The target, a DUF306 domain-containing protein from Chlorobium: MSKMVHDMNIHGWLDYRRFAVLLLSMLLLASGCSQQLSKPEQRKPLINTTWRAVEINGSRVMFLPGQKLDVSLVLYASGYIRGYTGCNSFMGSYSRTADLLRLTPADRTEMACSPVIMAREREFIKALRQVARYEISGAVLKLFSKDGSKVLELIAVRAS

The starting design, a 63-residue minibinder: MLYELLEQLRNSKDPEEQERLMKEFYKAFKAYFLSKPEPDEESDELMDEFDRIYAEIKRKQAQ

Folding the sequences together gives this model.
């Protein structure tokens, strides 16, 4: 087809049909993929779920060299939180009313990690302190600041 | 120790004693947890058990 070539448009109508068929095929594939991912799982509870951070302020969280465990957060019925920054463990508290959520990370271990890991730790802790509201859809937890910006996105991992 | 505090809390029927034991457990757990270089399975198990006991106590208080 493309060899016909190079710059001929004498068959513009035929080229348009071939283009349209390819676009339709791409749309069908996209629809199929979308359908396989479209139905959310049962909504995971906020409490007693291990949440793995996948996004901090729009940046994807990658598993970095030297990191031993995922960046994580757990909220307990007792009002405590526990988590891991990719370098340090931390504890703290939270308060919740309906979809309003305040997180207060407090005590943290003092390990030294690579500069990249330490920078992400600071971003994660800062983002946690900015949280004002949450939403859960299936296994996805989204955390928003007071101004409505999504500061964190987390996914549920197997409860242990 | 932490497991002994959990057992005492599990067996307690007195709300004031329960409150004291919960605070004592959290203080002891925090010291244990912050002494570790990284998260471990025992820390997860201890907090999960504490939270189960806490939830049961609050459930009974609500009845």
């Amino acid at each position: 087809m493309s060899k016909m070539v190079h710059d001929m448009n004498i068959h513009g109508w035929l080229d348009y049909r071939r283009f349209a068929v390819l676009l339709l095929s791409m749309l069908l594939l996209a629809s199929g993929c979308s359908q396989q991912l479209s139905k959310p799982e049962q909504r995971k509870p906020l409490i007693n779920t291990t949440w793995r951070a996948v996004e901090i302020n729009g940046s994807r969280v990658m598993f970095l060299p030297g990191q031993k465990l995922d960046v994580s957060l757990v909220l307990y019925a007792s009002g405590y939180i526990r988590g891991y920054t990719g370098c340090n463990s931390f504890m703290g508290s939270y308060s919740r009313t309906a979809d309003l959520l305040r997180l207060t990370p407090a005590d943290r271990t003092e390990m030294a990690c690579s500069p990249v890991i330490m920078a992400r730790e600071r971003e994660f802790i800062k983002a946690l302190r900015q949280v004002a509201r949450y939403e859960i859809s299936g296994a996805v937890l989204k955390l928003f600041s007071k101004d409505g910006s999504k500061v964190l996105e987390l996914i549920a991992v197997r409860a242990s | 120790m932490l497991y002994e505090l959990l057992e005492q809390l599990r067996n307690s029927k007195d709300p004031e004693e329960q409150e004291r034991l919960m605070k004592e457990f959290y203080k002891a757990f925090k010291a244990y947890f912050l002494s570790k270089p990284e998260p471990d399975e025992e820390s997860d198990e201890l907090m999960d058990e504490f939270d189960r006991i806490y939830a049961e106590i609050k459930r009974k208080q609500a009845q």

The site lay across several target strands and their adjoining loops. Binder helix 2 covered the target's Tyr80, Arg82, Ser89, Met91 and Asp107 to Thr109, and the following loop reached Lys68, Leu69, Tyr84 and Met111. Helix 3 met the target's Asn48, Tyr76 to Ser78, Tyr80 and Arg82. All structures and effects here came from computed models and comparisons of their interfaces, and none was measured.

The first candidate, Pro39→Gly in the binder's loop, was predicted to be damaging. Proline had rested against the target's Leu69 and Tyr84, whereas glycine only grazed Leu69 and Ser89. Removing the ring probably cost packing and may have loosened the loop.

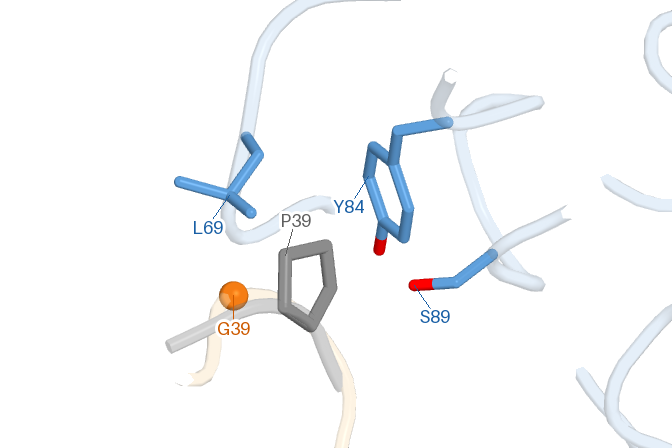
Pro39→Gly, with the old side chain in gray, the new residue in orange and target residues Leu69, Tyr84 and Ser89 in blue. Dashes in these pictures mark polar contacts in a single prediction; only those that persist from model to model count as bonds in the text.

Next door, Glu38→Gly was predicted to be tolerated, with no net change. The salt bridge to target Lys68 disappeared and some helix 2 contacts shifted, suggesting that this charge pair contributed little. The starting sequence remained the working design.

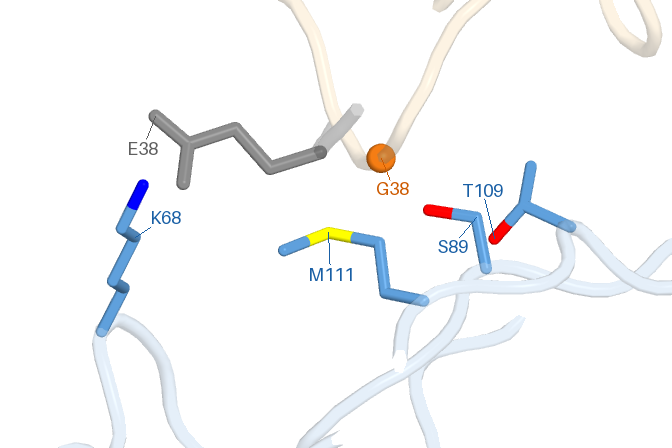
Glu38→Gly beside target Lys68, Ser89, Thr109 and Met111.

For Pro39→Val, the prediction was damaging. Valine kept the contact with target Leu69 but, like glycine, did not pack against Tyr84, pointing to that contact or proline's backbone constraint as the useful feature.

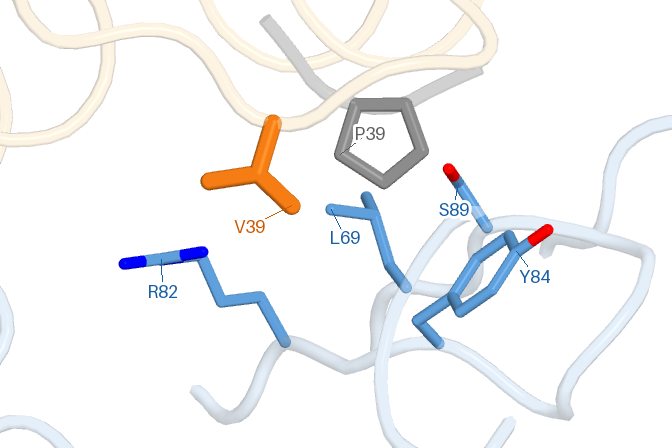
Pro39→Val with target Leu69, Arg82, Tyr84 and Ser89.

Ser43→Asn, in helix 3, was modelled as damaging. Serine had only brushed target Arg82 and asparagine found no lasting partner, a difference too small to explain the result.

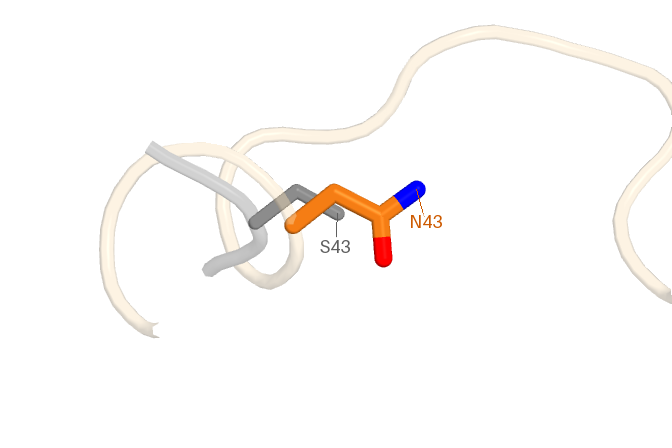
Ser43→Asn, with no target residue near enough to draw.

A candidate combining Leu34→Phe, Glu38→Gly, Asp48→Asn and Ala55→Val was predicted to be advantageous and became the working design. On helix 2, leucine had touched target Asp107, Arg108 and Thr109; phenylalanine kept Asp107 and Thr109 and spread onto Ser89, Phe90 and Met91. The binder's new Gly38, Asn48 and Val55 made only glancing contacts. Pro39 left target Leu69, and Asp51 lost its hydrogen bond to the target's Asn48. Broader coverage by the aromatic ring was a plausible source of the gain, but Leu34→Phe was not tested alone.

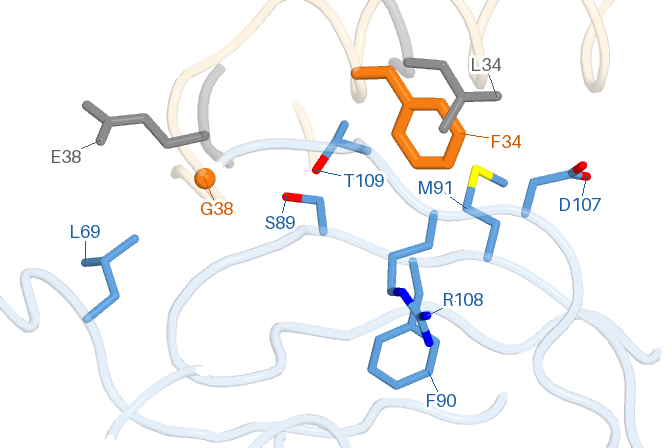
Leu34→Phe and Glu38→Gly with target Leu69, Ser89 to Met91 and Asp107 to Thr109.

Phe34→Trp had a damaging predicted effect on this new working design. Tryptophan covered much the same target patch, adding Arg108 but losing Ser89. Its larger double ring may have fitted the strand surface less well.

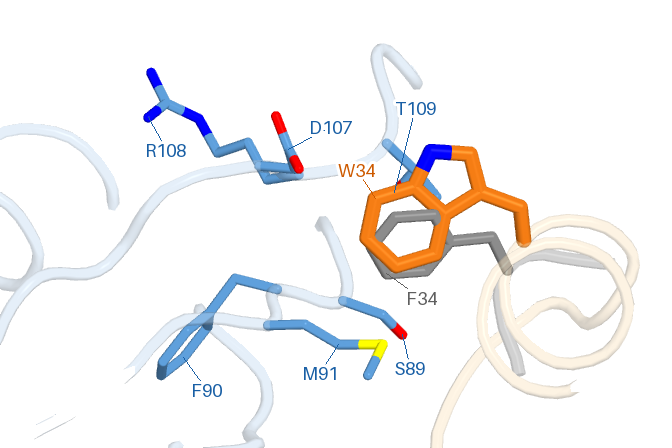
Phe34→Trp with target Ser89 to Met91 and Asp107 to Thr109.

Together, Phe29→Asn, Phe33→Ser, Tyr54→Leu and Val55→Tyr were predicted to be severely damaging. The binder could not be placed reliably, so its new contacts were unknown. Both phenylalanines had lain against target Arg82 and Met91, and Tyr54 against Ala77 and Ser78. Losing three interface rings was a likely cause, though the replacements could not be judged separately.

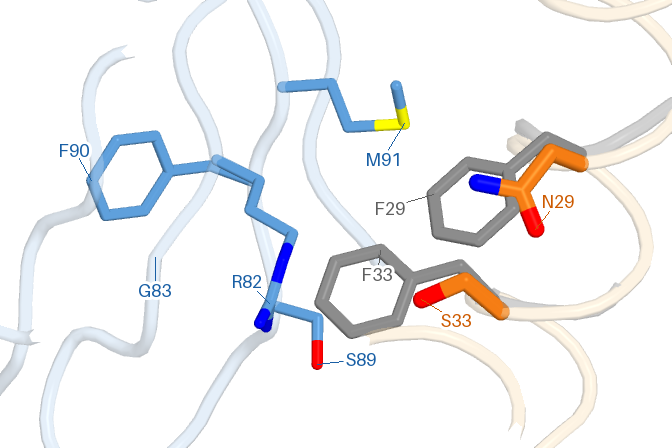
Phe33→Ser and Phe29→Asn, laid onto the earlier design's pose, with target Arg82, Gly83 and Ser89 to Met91.

Phe33→Tyr, on helix 2, came out as advantageous in the prediction and was carried forward. The ring kept its packing against target Arg82, Ser89 and Met91, while the added hydroxyl formed a hydrogen bond to the backbone of Gly83. Binder Asp51 also regained its bond to target Asn48. The benefit probably came from adding a polar anchor without giving up any ring contacts.

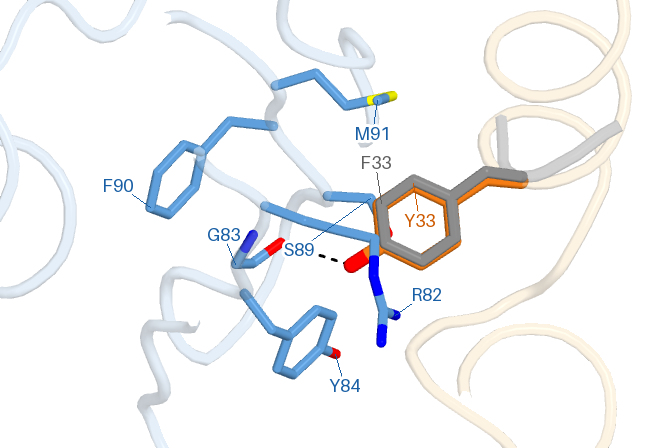
Phe33→Tyr with target Arg82 to Tyr84 and Ser89 to Met91.

Glu16→Ala was computed to be tolerated but neutral, and was not kept. Neither side chain engaged the target from this early part of helix 2.

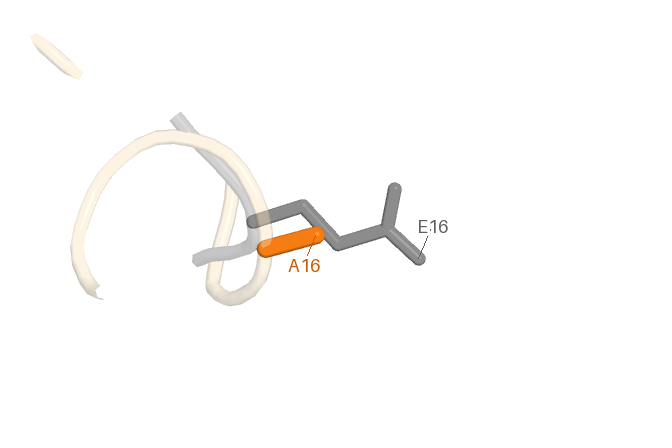
Glu16→Ala, with no target residue within drawing range.

The candidate carrying Tyr26→Asp, Ser43→Ala, Met47→Ile and Tyr54→Trp was predicted to be strongly damaging. Tyr26 had packed against target Tyr80 and Met91, whereas aspartate offered only a hydrogen bond to Tyr80. Nearby, Lys30 lost its salt bridge to target Asp107, and Phe29 came off Arg82. On helix 3, Ala43 had no stable contact, Ile47 kept target Tyr76 and added Tyr80, and Trp54 stayed on Ala77 and Ser78. The losses clustered on helix 2, making Tyr26→Asp the leading suspect without isolating it.

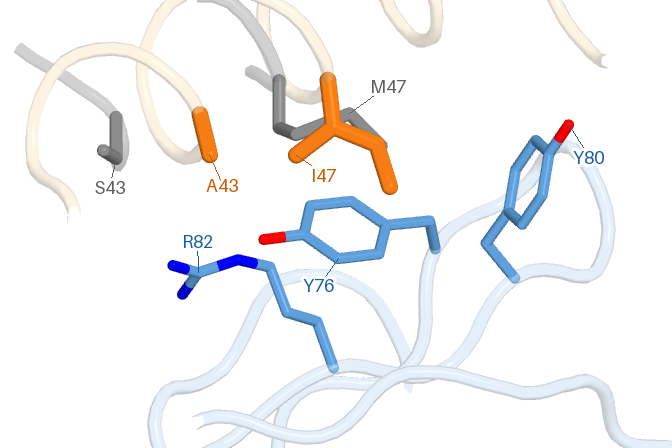
Met47→Ile and Ser43→Ala with target Tyr76, Tyr80 and Arg82.

Combining Phe29→Val, Lys30→Arg, Asp51→Tyr and Tyr54→Trp gave a severely damaging prediction, with no trustworthy placement of the binder. The original residues had engaged target Arg82, Met91 and Asp107 from helix 2, and Asn48 and Tyr76 to Ser78 from helix 3. Disturbing both helices at once may have left too little to fix the binder's position.

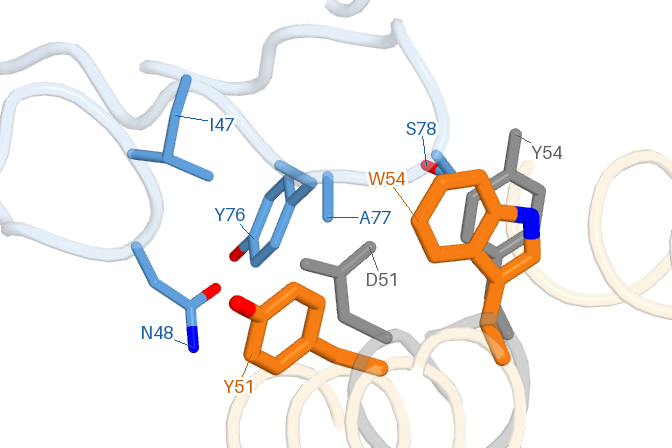
Asp51→Tyr and Tyr54→Trp with target Ile47, Asn48 and Tyr76 to Ser78.

Glu41→Lys, a charge reversal on helix 3, was modelled as tolerated, with no gain. Neither residue held a persistent target contact, and the working design kept its glutamate.

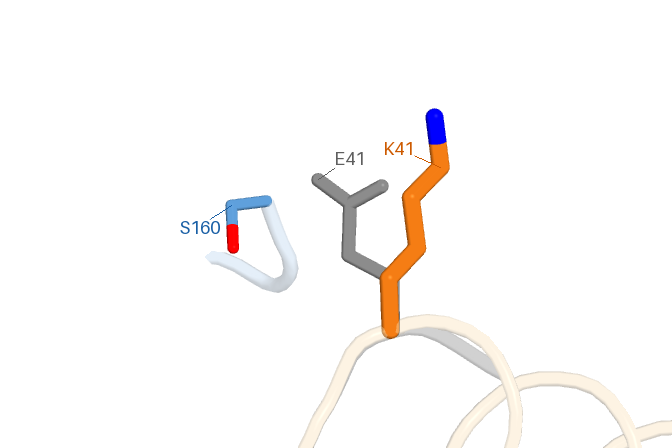
Glu41→Lys with target Ser160.

Pro15→Glu made no appreciable predicted difference and was not adopted. This helix 2 position lay off the interface before and after, which probably explained why the replacement was tolerated.

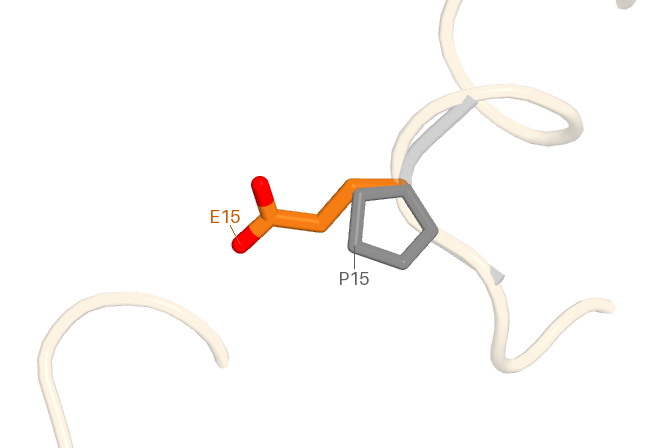
Pro15→Glu, with no target residue close enough to show.

With Phe25→Tyr, also on helix 2, the prediction was again neutral. Neither ring settled against the target, so the hydroxyl had no partner there. An accompanying loss of contact between binder Phe50 and target Tyr80 was tolerated, and the working design stayed as it was.

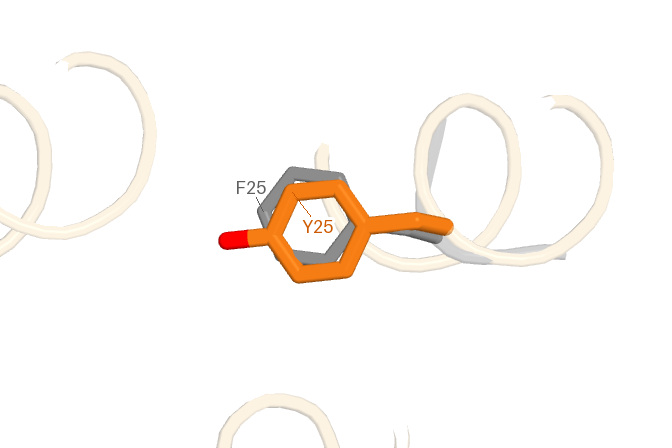
Phe25→Tyr, with no target residue near enough to appear.

Tyr33→Asn, Phe34→Tyr, Pro39→Phe and Phe50→Tyr, made together, were predicted to be highly damaging. Asn33 hydrogen-bonded to target Arg82 and still touched Met91, but lost the Gly83 bond and the packing on Arg82 and Ser89. Tyr34 kept only Thr109 from its former target patch and bonded to Glu110. Position 39 moved from target Tyr84 to Arg82 and Gly83, and position 50 from Tyr80 to Ser78. The new hydrogen bonds apparently could not repay the combined loss of packing.

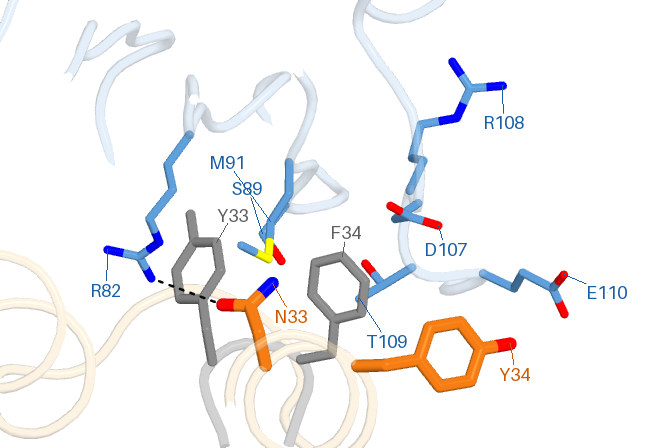
Phe34→Tyr and Tyr33→Asn with target Arg82, Ser89, Met91 and Asp107 to Glu110.

Phe29→Tyr was predicted to be tolerated, leaving the design about level, and was not retained. The ring stayed on target Arg82 and Met91 and added a hydrogen bond to Arg82, while binder Pro39, Ser43 and Met47 each gained a contact. These additions did not explain the flat outcome, although a bond to a flexible arginine may do little more than replace bonds to water.

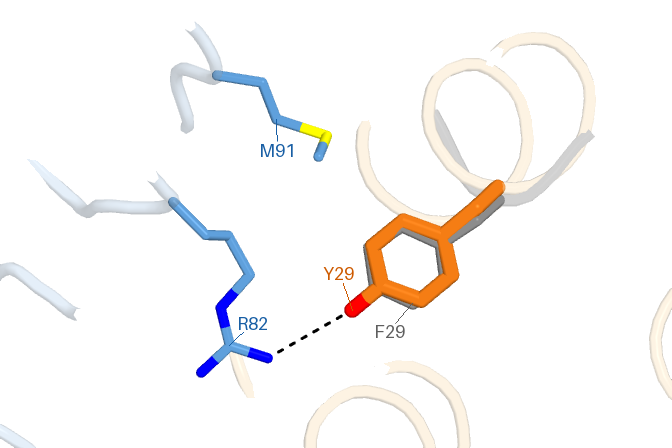
Phe29→Tyr with target Arg82 and Met91.

On helix 3, Asp51→Leu was computed to be severely damaging. Aspartate had hydrogen-bonded to target Asn48 and Ser78 and to the backbone of Ala77 and Ser78. Leucine, similar in size but nonpolar, merely leaned on Tyr76 and Ser78, and binder Phe50 lost target Tyr80. Because that last loss had been tolerated with Phe25→Tyr, the missing hydrogen bond network was the likelier cause.

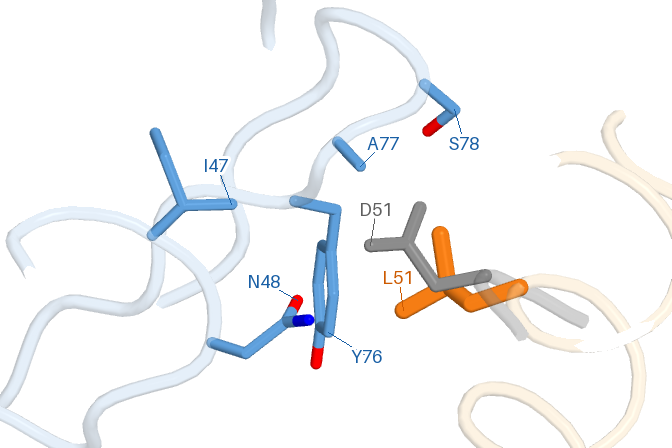
Asp51→Leu with target Ile47, Asn48 and Tyr76 to Ser78.

The best design overall carried Phe33→Tyr, Leu34→Phe, Glu38→Gly, Asp48→Asn and Ala55→Val. Its interface was modelled with confidence and predicted to be far better than the starting one.

Its sequence: MLYELLEQLRNSKDPEEQERLMKEFYKAFKAYYFSKPGPDEESDELMNEFDRIYVEIKRKQAQ

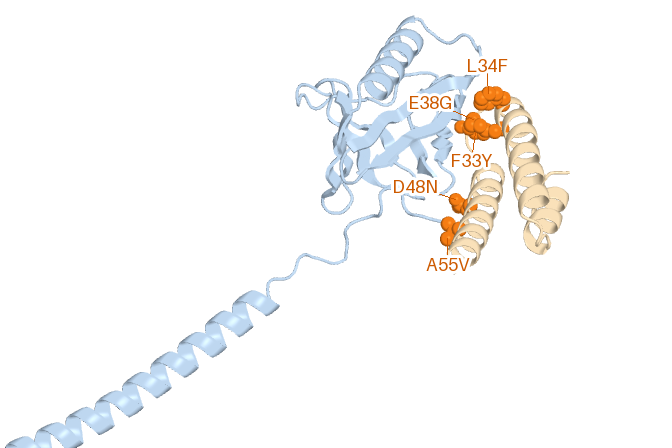
The whole final complex, with the target in pale blue, the binder in pale orange and the side chains that differ from the start as orange spheres.

Against this target, the predictions favored an aromatic face on binder helix 2, gathered around target Met91. Binder Tyr26 also covered Tyr80, and either phenylalanine or tyrosine at position 29 covered Arg82. Tyrosine was preferred at 33, where it reached the target's Gly83 backbone, and phenylalanine at 34 spanned target Ser89 to Met91 and Asp107 to Thr109. On helix 3, the clearest preference was for Asp51, bonded into the target's Ala77–Ser78 loop, and between the helices it was for Pro39 against target Tyr84. Binder Lys30 and Asp44 formed salt bridges with target Asp107 and Arg82, and binder Met47, Phe50 and Tyr54 added packing, though none of these was tested alone.

The predictions disfavored leucine at binder position 51, tryptophan at 34, glycine or valine at 39, asparagine at 43, and combinations that stripped interface rings from helix 2. The single replacements at 15, 16, 25, 38 and 41 were tolerated but offered no predicted gain.